An aspartate on one helix of the target, an anti-sigma factor antagonist, is hydrogen-bonded by a run of backbone groups from the starting nanobody's CDR2. Every structure and outcome here is computed, with no affinity measured.

Target: MKYTVEKTEKYVLFQLHEEKLTSITAPDLKTELVTLNAEGFNNIILNMTDVKYADSSGLSSILIGNRVCNNSGGLFVMCNVNDHVMKLLKISQLDTILTLLPTVEEGIDAVFLHEIQGDLEDEESAE

Starting nanobody: QVQLQESGGGLVQAGGSLRLSCAASGRTEGINIMGWYRQAPGKERELVATIGLYGLTYYADSVRGRFTIARDNAKNTVYLQMNSLNPEDTAVYYCNAVQQYRFSAKRYRYWGQGTQVTVSS

Co-folded model of the target and the binder:
Amino acid sequence: MKYTVEKTEKYVLFQLHEEKLTSITAPDLKTELVTLNAEGFNNIILNMTDVKYADSSGLSSILIGNRVCNNSGGLFVMCNVNDHVMKLLKISQLDTILTLLPTVEEGIDAVFLHEIQGDLEDEESAE
Amino acid sequence: QVQLQESGGGLVQAGGSLRLSCAASGRTEGINIMGWYRQAPGKERELVATIGLYGLTYYADSVRGRFTIARDNAKNTVYLQMNSLNPEDTAVYYCNAVQQYRFSAKRYRYWGQGTQVTVSS
């Protein structure tokens, strides 16, 4: 599976360089997302710019990535999802569960906004 | 290291509009989030709206559709356009900024002095 990863203190930028997210690549994607979360990265931004097609194996890997990030109090964001994959997500009703944003930049904003919400709920009043 | 200066508050009749401004100065690199909170007398401070560096916004349910937050990164300034104001919007409005460098676990939160908004019925 071809991909690039940029790790920061707050999030991982994960760009998948596969045109197809199917049974061939999906197990590797699942492994990488779970491994990153186990390493302490609770916020993952999945950049789908190069992905043109996905199937049920691909969707399953995405859902697991979303679950592990949410279970650790973080956010899983998908960015640059094309119209074809977006239709598949909507048919599967996953668009109501997943955080979908047009650009990586908005994904970065979403991570920081999500962290602000967590701080307010904890009533942390750093000065 | 960061100072926030609000302006634009005042007295307005119900149904009216106000525009708040908040300029950040000092060491402004790494300000990811800017936003507005408000505190009415006898109530806890509550989030009104926030905006990220790249323009993603969040609004409290009580203001969604009536208030618009915008950000000018070149001026390090955030704006809150408040339309269709009602007496329940009466509060002191505080500018807020959150600063965190990309490769640092440290996060700094800054507050303005507040600007009064009073909506008469």

Numbering is sequential along each chain, following no antibody scheme. The aspartate is the target's Asp109. Beside it, binder CDR1 rests on the helix around Phe112, while CDR3 reaches the target's Glu6 to Glu9 stretch. The baseline, meaning the best design so far, begins as this nanobody.

## Trial 1

With Y54L+L56I+R102N, predicted binding is much weaker. In the baseline, binder Tyr54 lies against target Glu105, Ile108 and Asp109, Leu56 nestles among Leu101, Asp109, Ala110 and Leu113, and Arg102 pairs with Glu6. The variant has no reliable pose, so which of these matters is unresolved.

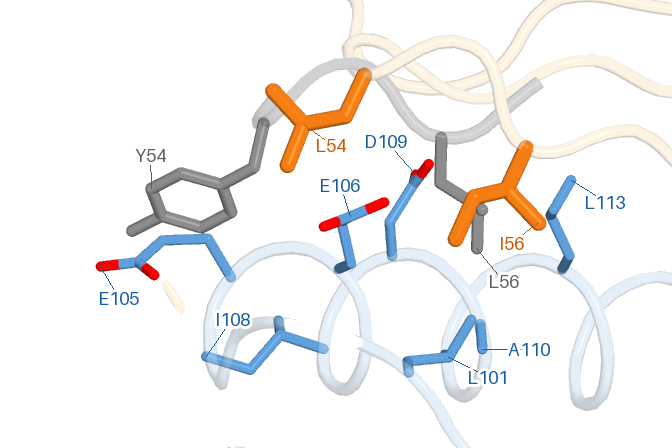
L56I and Y54L near target Leu101, Ile108, Asp109 and Leu113, with old side chains gray, new ones orange and target residues blue. Here and below, any dashes link polar atoms that lie close in one sampled model; some don't hold up in repeat predictions, and the text doesn't count them.

## Trial 2

L53T+R102G underperforms in silico. Binder Thr53 keeps the backbone hydrogen bond to target Asp109, but Gly102 gives up arginine's salt bridge to Glu6, contact with Thr8 and main-chain bond to Glu9. Glycine may loosen the loop, though neither replacement is isolated.

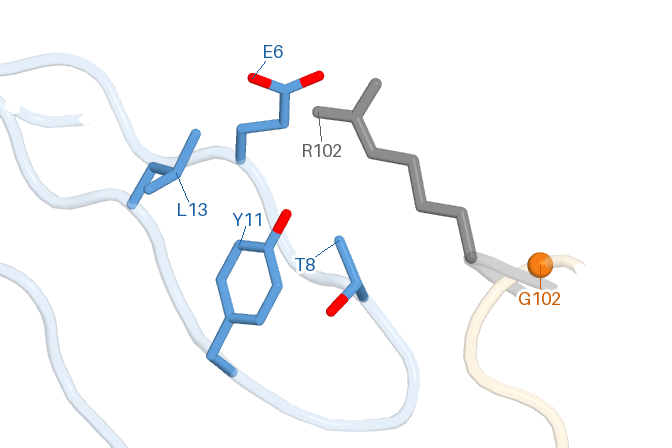
R102G near target Glu6, Thr8 and Tyr11.

## Trial 3

R102P alone leaves predicted binding about the same. Proline loses the same contacts and only grazes target Glu9, so the Glu6 salt bridge looks dispensable. Its ring may compensate by restraining the backbone.

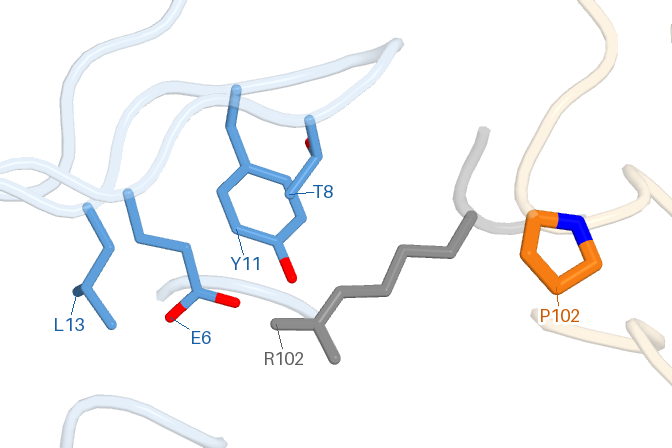
R102P near target Glu6, Thr8 and Tyr11.

## Trial 4

F103Y performs on a par with the baseline in silico. Binder Phe103 brushes target Lys7 and Glu9; tyrosine also skims Glu6, but its hydroxyl finds no steady partner.

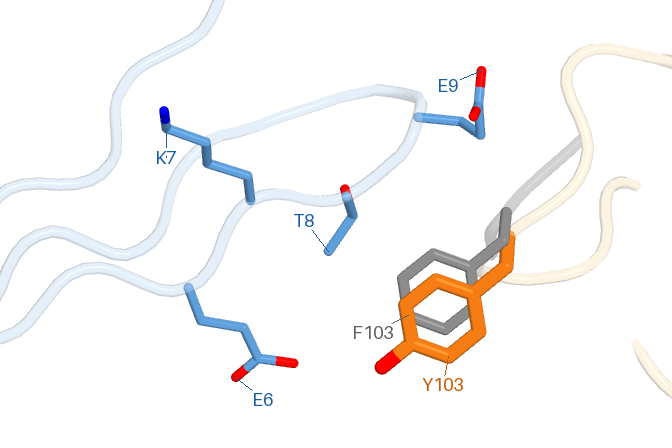
F103Y beside target Glu6, Lys7 and Glu9.

## Trial 5

Y54I+G55N+R102M underperforms badly in silico, with no dependable pose. Binder residues 54 and 55 both offer backbone to target Asp109, and a branched isoleucine followed by the loss of a glycine could distort that turn. The share due to Met102 is unknown.

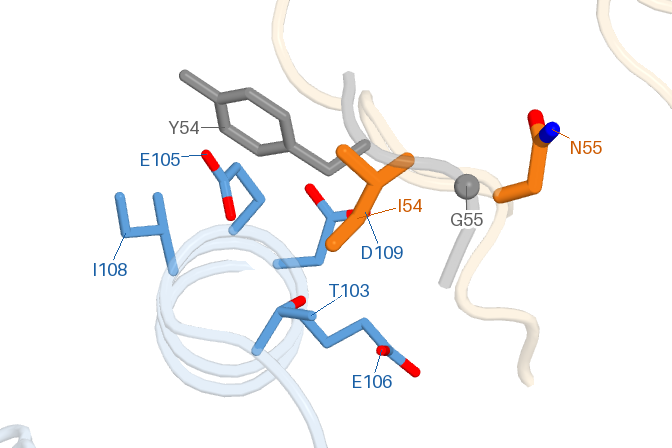
Y54I and G55N near target Glu105, Ile108 and Asp109.

## Trial 6

For L53N+G55S, predicted binding is weaker. Both new residues still bond to target Asp109 through their backbones, but binder Leu56 loses target Leu113, which binder Tyr58 now touches. This suggests a shifted loop, perhaps because the turn prefers glycine's conformational freedom.

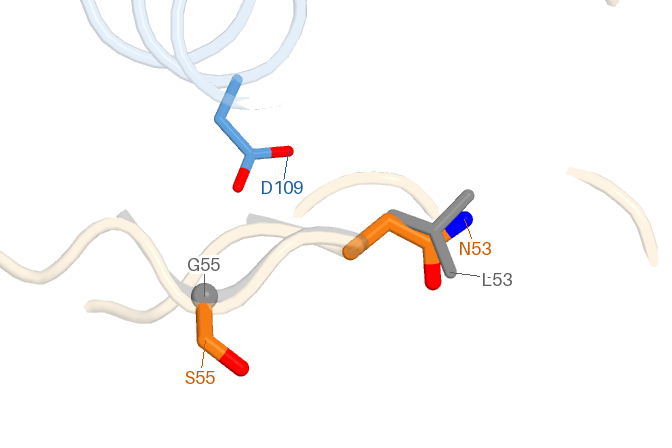
L53N and G55S around target Asp109.

## Trial 7

N32L+G52R+Y54G makes predicted binding far weaker, and the complex cannot be modelled with confidence. Binder Asn32 sat against target Phe112, and Gly52 just reached Asp109. Arginine might suit that acid in charge yet find no room, while Gly54 strips away the ring covering the helix.

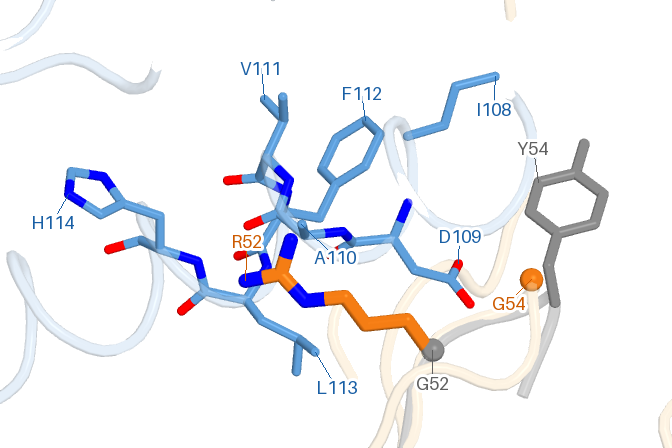
Y54G and G52R laid onto the baseline's pose, near target Ile108, Asp109 and Phe112.

## Trial 8

Y54F+Y58R+S104G underperforms the baseline in silico. Binder Phe54 retains tyrosine's contacts, suggesting the ring is enough to seat this residue. Arg58 now hydrogen-bonds to target Gln117 and touches Leu113, Gly104 loses a faint contact with Glu9, and binder Phe103 gains Lys10. These contacts do not explain the decline.

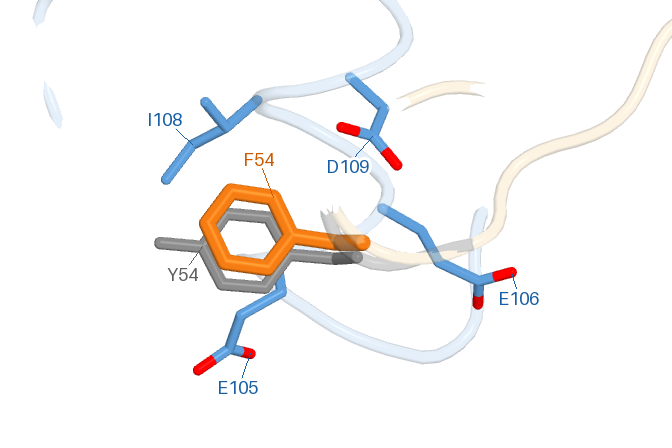
Y54F against target Glu105, Ile108 and Asp109.

## Trial 9

After L56G+Q100Y+R109P, predicted binding is much weaker and the pose is uncertain. Glycine would vacate binder Leu56's hydrophobic niche, a plausible cause. But tyrosine also adds bulk where binder Gln100 met target Phe112, and proline replaces an arginine lying loosely near target Asp119.

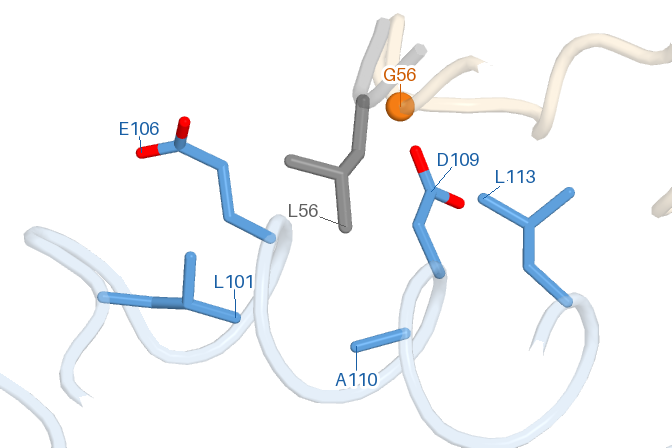
L56G near target Leu101, Ala110 and Leu113.

## Trial 10

L53N+Y54K heavily underperforms in silico, with no convincing pose. Binder Asn53 was compatible with docking in trial 6, so suspicion falls on Lys54. Despite target Glu105 and Asp109 nearby, a flexible positive side chain seems a poor substitute for a flat ring.

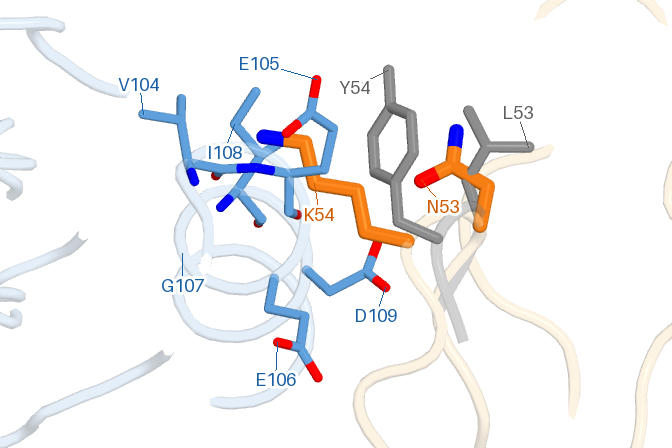
Y54K and L53N laid onto the baseline's pose, near target Glu105, Ile108 and Asp109.

## Trial 11

With N32L+Q100T+R107A, predicted binding is far weaker. The replacements alter the binder's contacts with target Phe112 from positions 32 and 100 and remove Arg107's salt bridge to Asp119. Without a trustworthy pose, their effects cannot be separated.

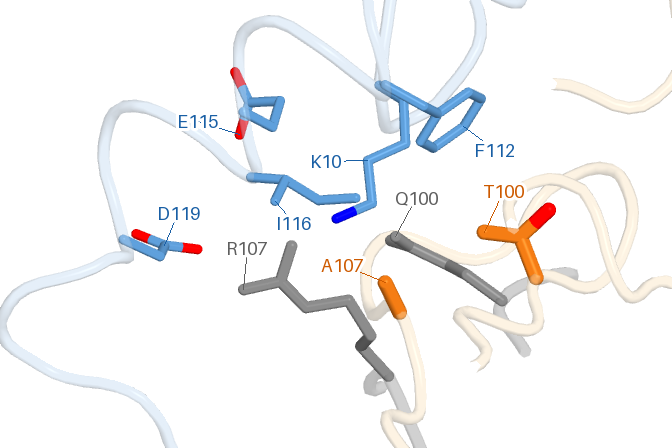
R107A and Q100T near target Lys10, Phe112 and Asp119.

## Trial 12

Q100E outperforms the baseline in silico and is carried forward. Glutamate keeps glutamine's shape and its contact with target Phe112, and adds a salt bridge to Lys10. That pairing probably outweighs repulsion from nearby target Glu115, against which binder Arg107 now also rests.

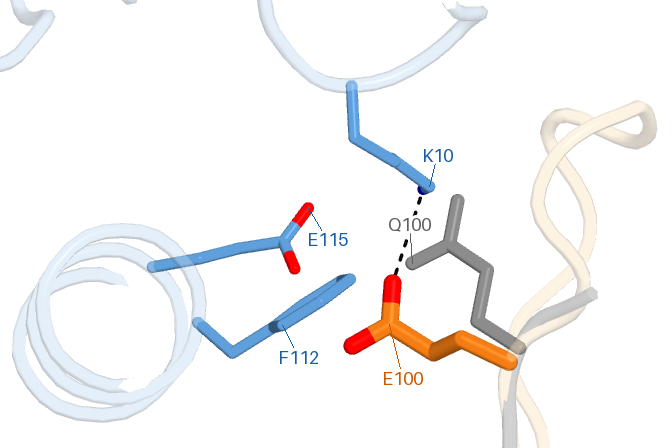
Q100E among target Lys10, Phe112 and Glu115.

## Trial 13

N32G+I33M+E100A gives weaker predicted binding. Binder Ala100 forfeits the bridge to target Lys10, and Gly32 lets go of Phe112. Met33 preserves isoleucine's contacts with Phe112, Leu113 and Ile116, but binder Leu56 slips off target Leu101 and Leu113, with Tyr58 picking up the latter. Several of these losses may contribute.

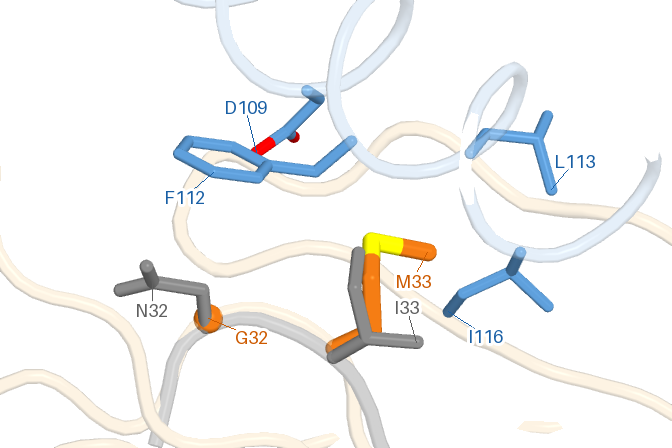
I33M and N32G near target Phe112, Leu113 and Ile116.

## Trial 14

L56Q+F103S underperforms by a wide margin in silico, leaving no well-defined pose. Binder Phe103 had only a glancing contact with target Glu9, so the likelier cause is glutamine's polar amide in the niche formed by Leu101, Ala110 and Leu113.

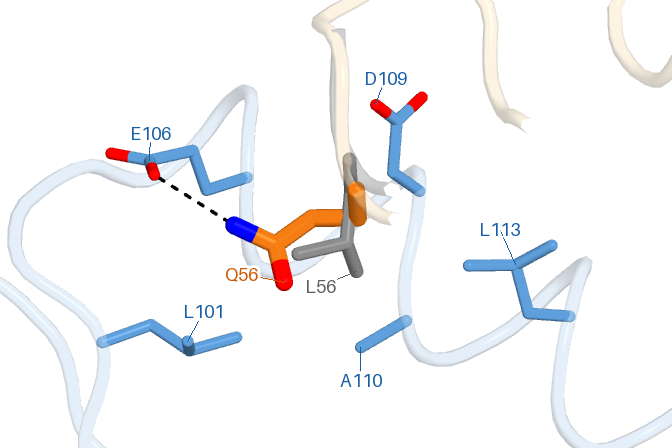
L56Q near target Leu101, Ala110 and Leu113.

## Trial 15

With R102P+F103Y, predicted binding is stronger, and both join the baseline. Binder Pro102 lies against target Thr8 and Tyr11, with backbone hydrogen bonds to Thr8, Glu9 and Lys10. Tyr103 rests on Glu6 and Thr8 and hydrogen-bonds to Glu6, formerly arginine's partner.

Each replacement was neutral alone, so proline may set the loop where tyrosine can engage. Those earlier trials lacked binder Glu100, however, which could also be needed.

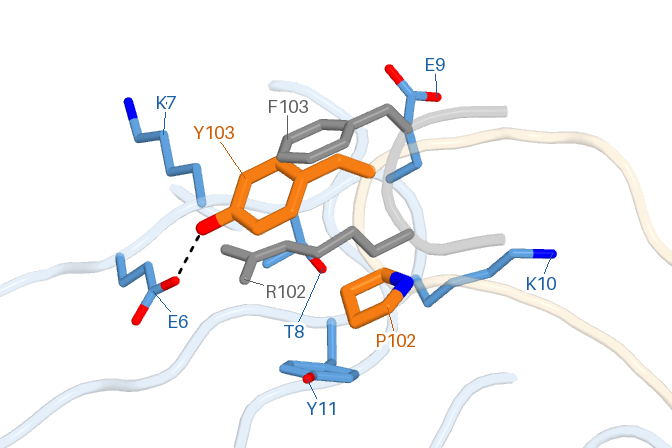
R102P and F103Y along target Glu6 to Tyr11.

## Trial 16

I33V+A105P+K106P underperforms in silico. The shorter binder Val33 keeps target Phe112 and Leu113 but loses Ile116. Positions 105 and 106 had only light contacts around target Lys10, yet binder Pro102 now loses its backbone bond to that residue. Consecutive prolines may bend CDR3 unfavorably.

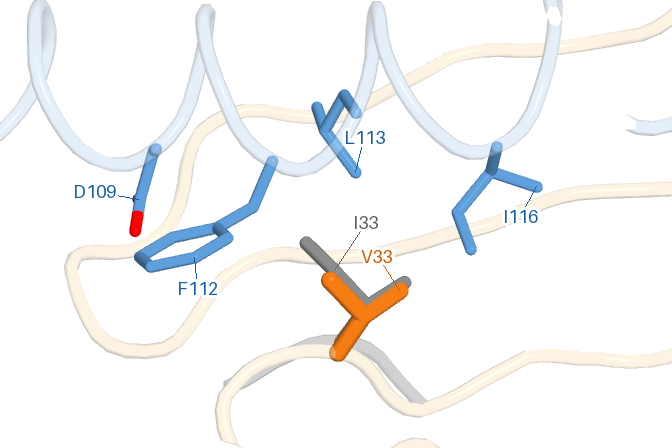
I33V near target Phe112, Leu113 and Ile116.

## Trial 17

A105P by itself leaves predicted binding essentially unchanged and is not kept. Like alanine, proline merely brushes target Glu9 and Lys10. The preceding decline therefore seems to involve Val33, Pro106 or the combination.

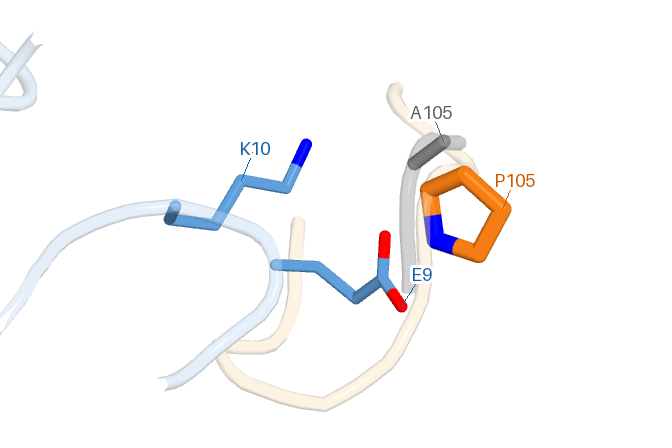
A105P beside target Glu9 and Lys10.

## Trial 18

N32T+I33V+L53E outperforms the baseline in silico, and all three are kept. Binder Thr32 still meets target Phe112, Val33 again gives up Ile116, and Glu53 maintains the backbone bond to Asp109. These contacts do not account for the gain. Valine's presence here does make Pro106 the likelier liability in trial 16.

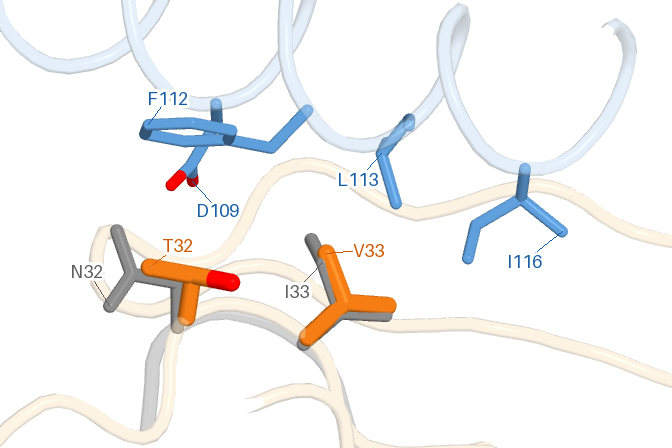
I33V and N32T near target Asp109, Phe112 and Leu113.

## What the target wants

The best design carries N32T+I33V+L53E+Q100E+R102P+F103Y. Its interface is modelled with confidence, and its predicted binding is much stronger than the starting nanobody's.

Final nanobody: QVQLQESGGGLVQAGGSLRLSCAASGRTEGITVMGWYRQAPGKERELVATIGEYGLTYYADSVRGRFTIARDNAKNTVYLQMNSLNPEDTAVYYCNAVQEYPYSAKRYRYWGQGTQVTVSS

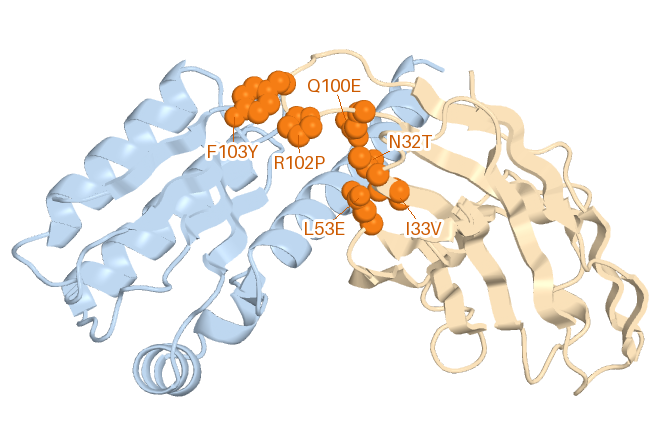
The whole final complex, with the target pale blue, the binder pale orange and side chains that differ from the start as orange spheres.

The predictions favor a CDR2 turn whose backbone, from binder positions 53 to 56, grips target Asp109. Position 53 accepts varied side chains, while the favored pattern beyond it is an aromatic ring at 54, glycine at 55 and leucine at 56, beside target Leu101, Ala110 and Leu113. Modest side chains at binder 32 and 33 suffice to cover target Phe112.

In CDR3, they favor glutamate at 100 for target Lys10, and Pro102 together with Tyr103 along the target's Glu6 to Tyr11 stretch. In the final model, binder Arg107 pairs with target Glu115 and Asp119, and Arg109 with Asp119 and Glu123.

Avoid a nonaromatic residue at binder 54 or replacing Leu56: every such variant lost its reliable pose, though always alongside other replacements. More tentatively, avoid giving up the acid at 100, the arginine at 107 or the glycine at 55, or placing proline at 106.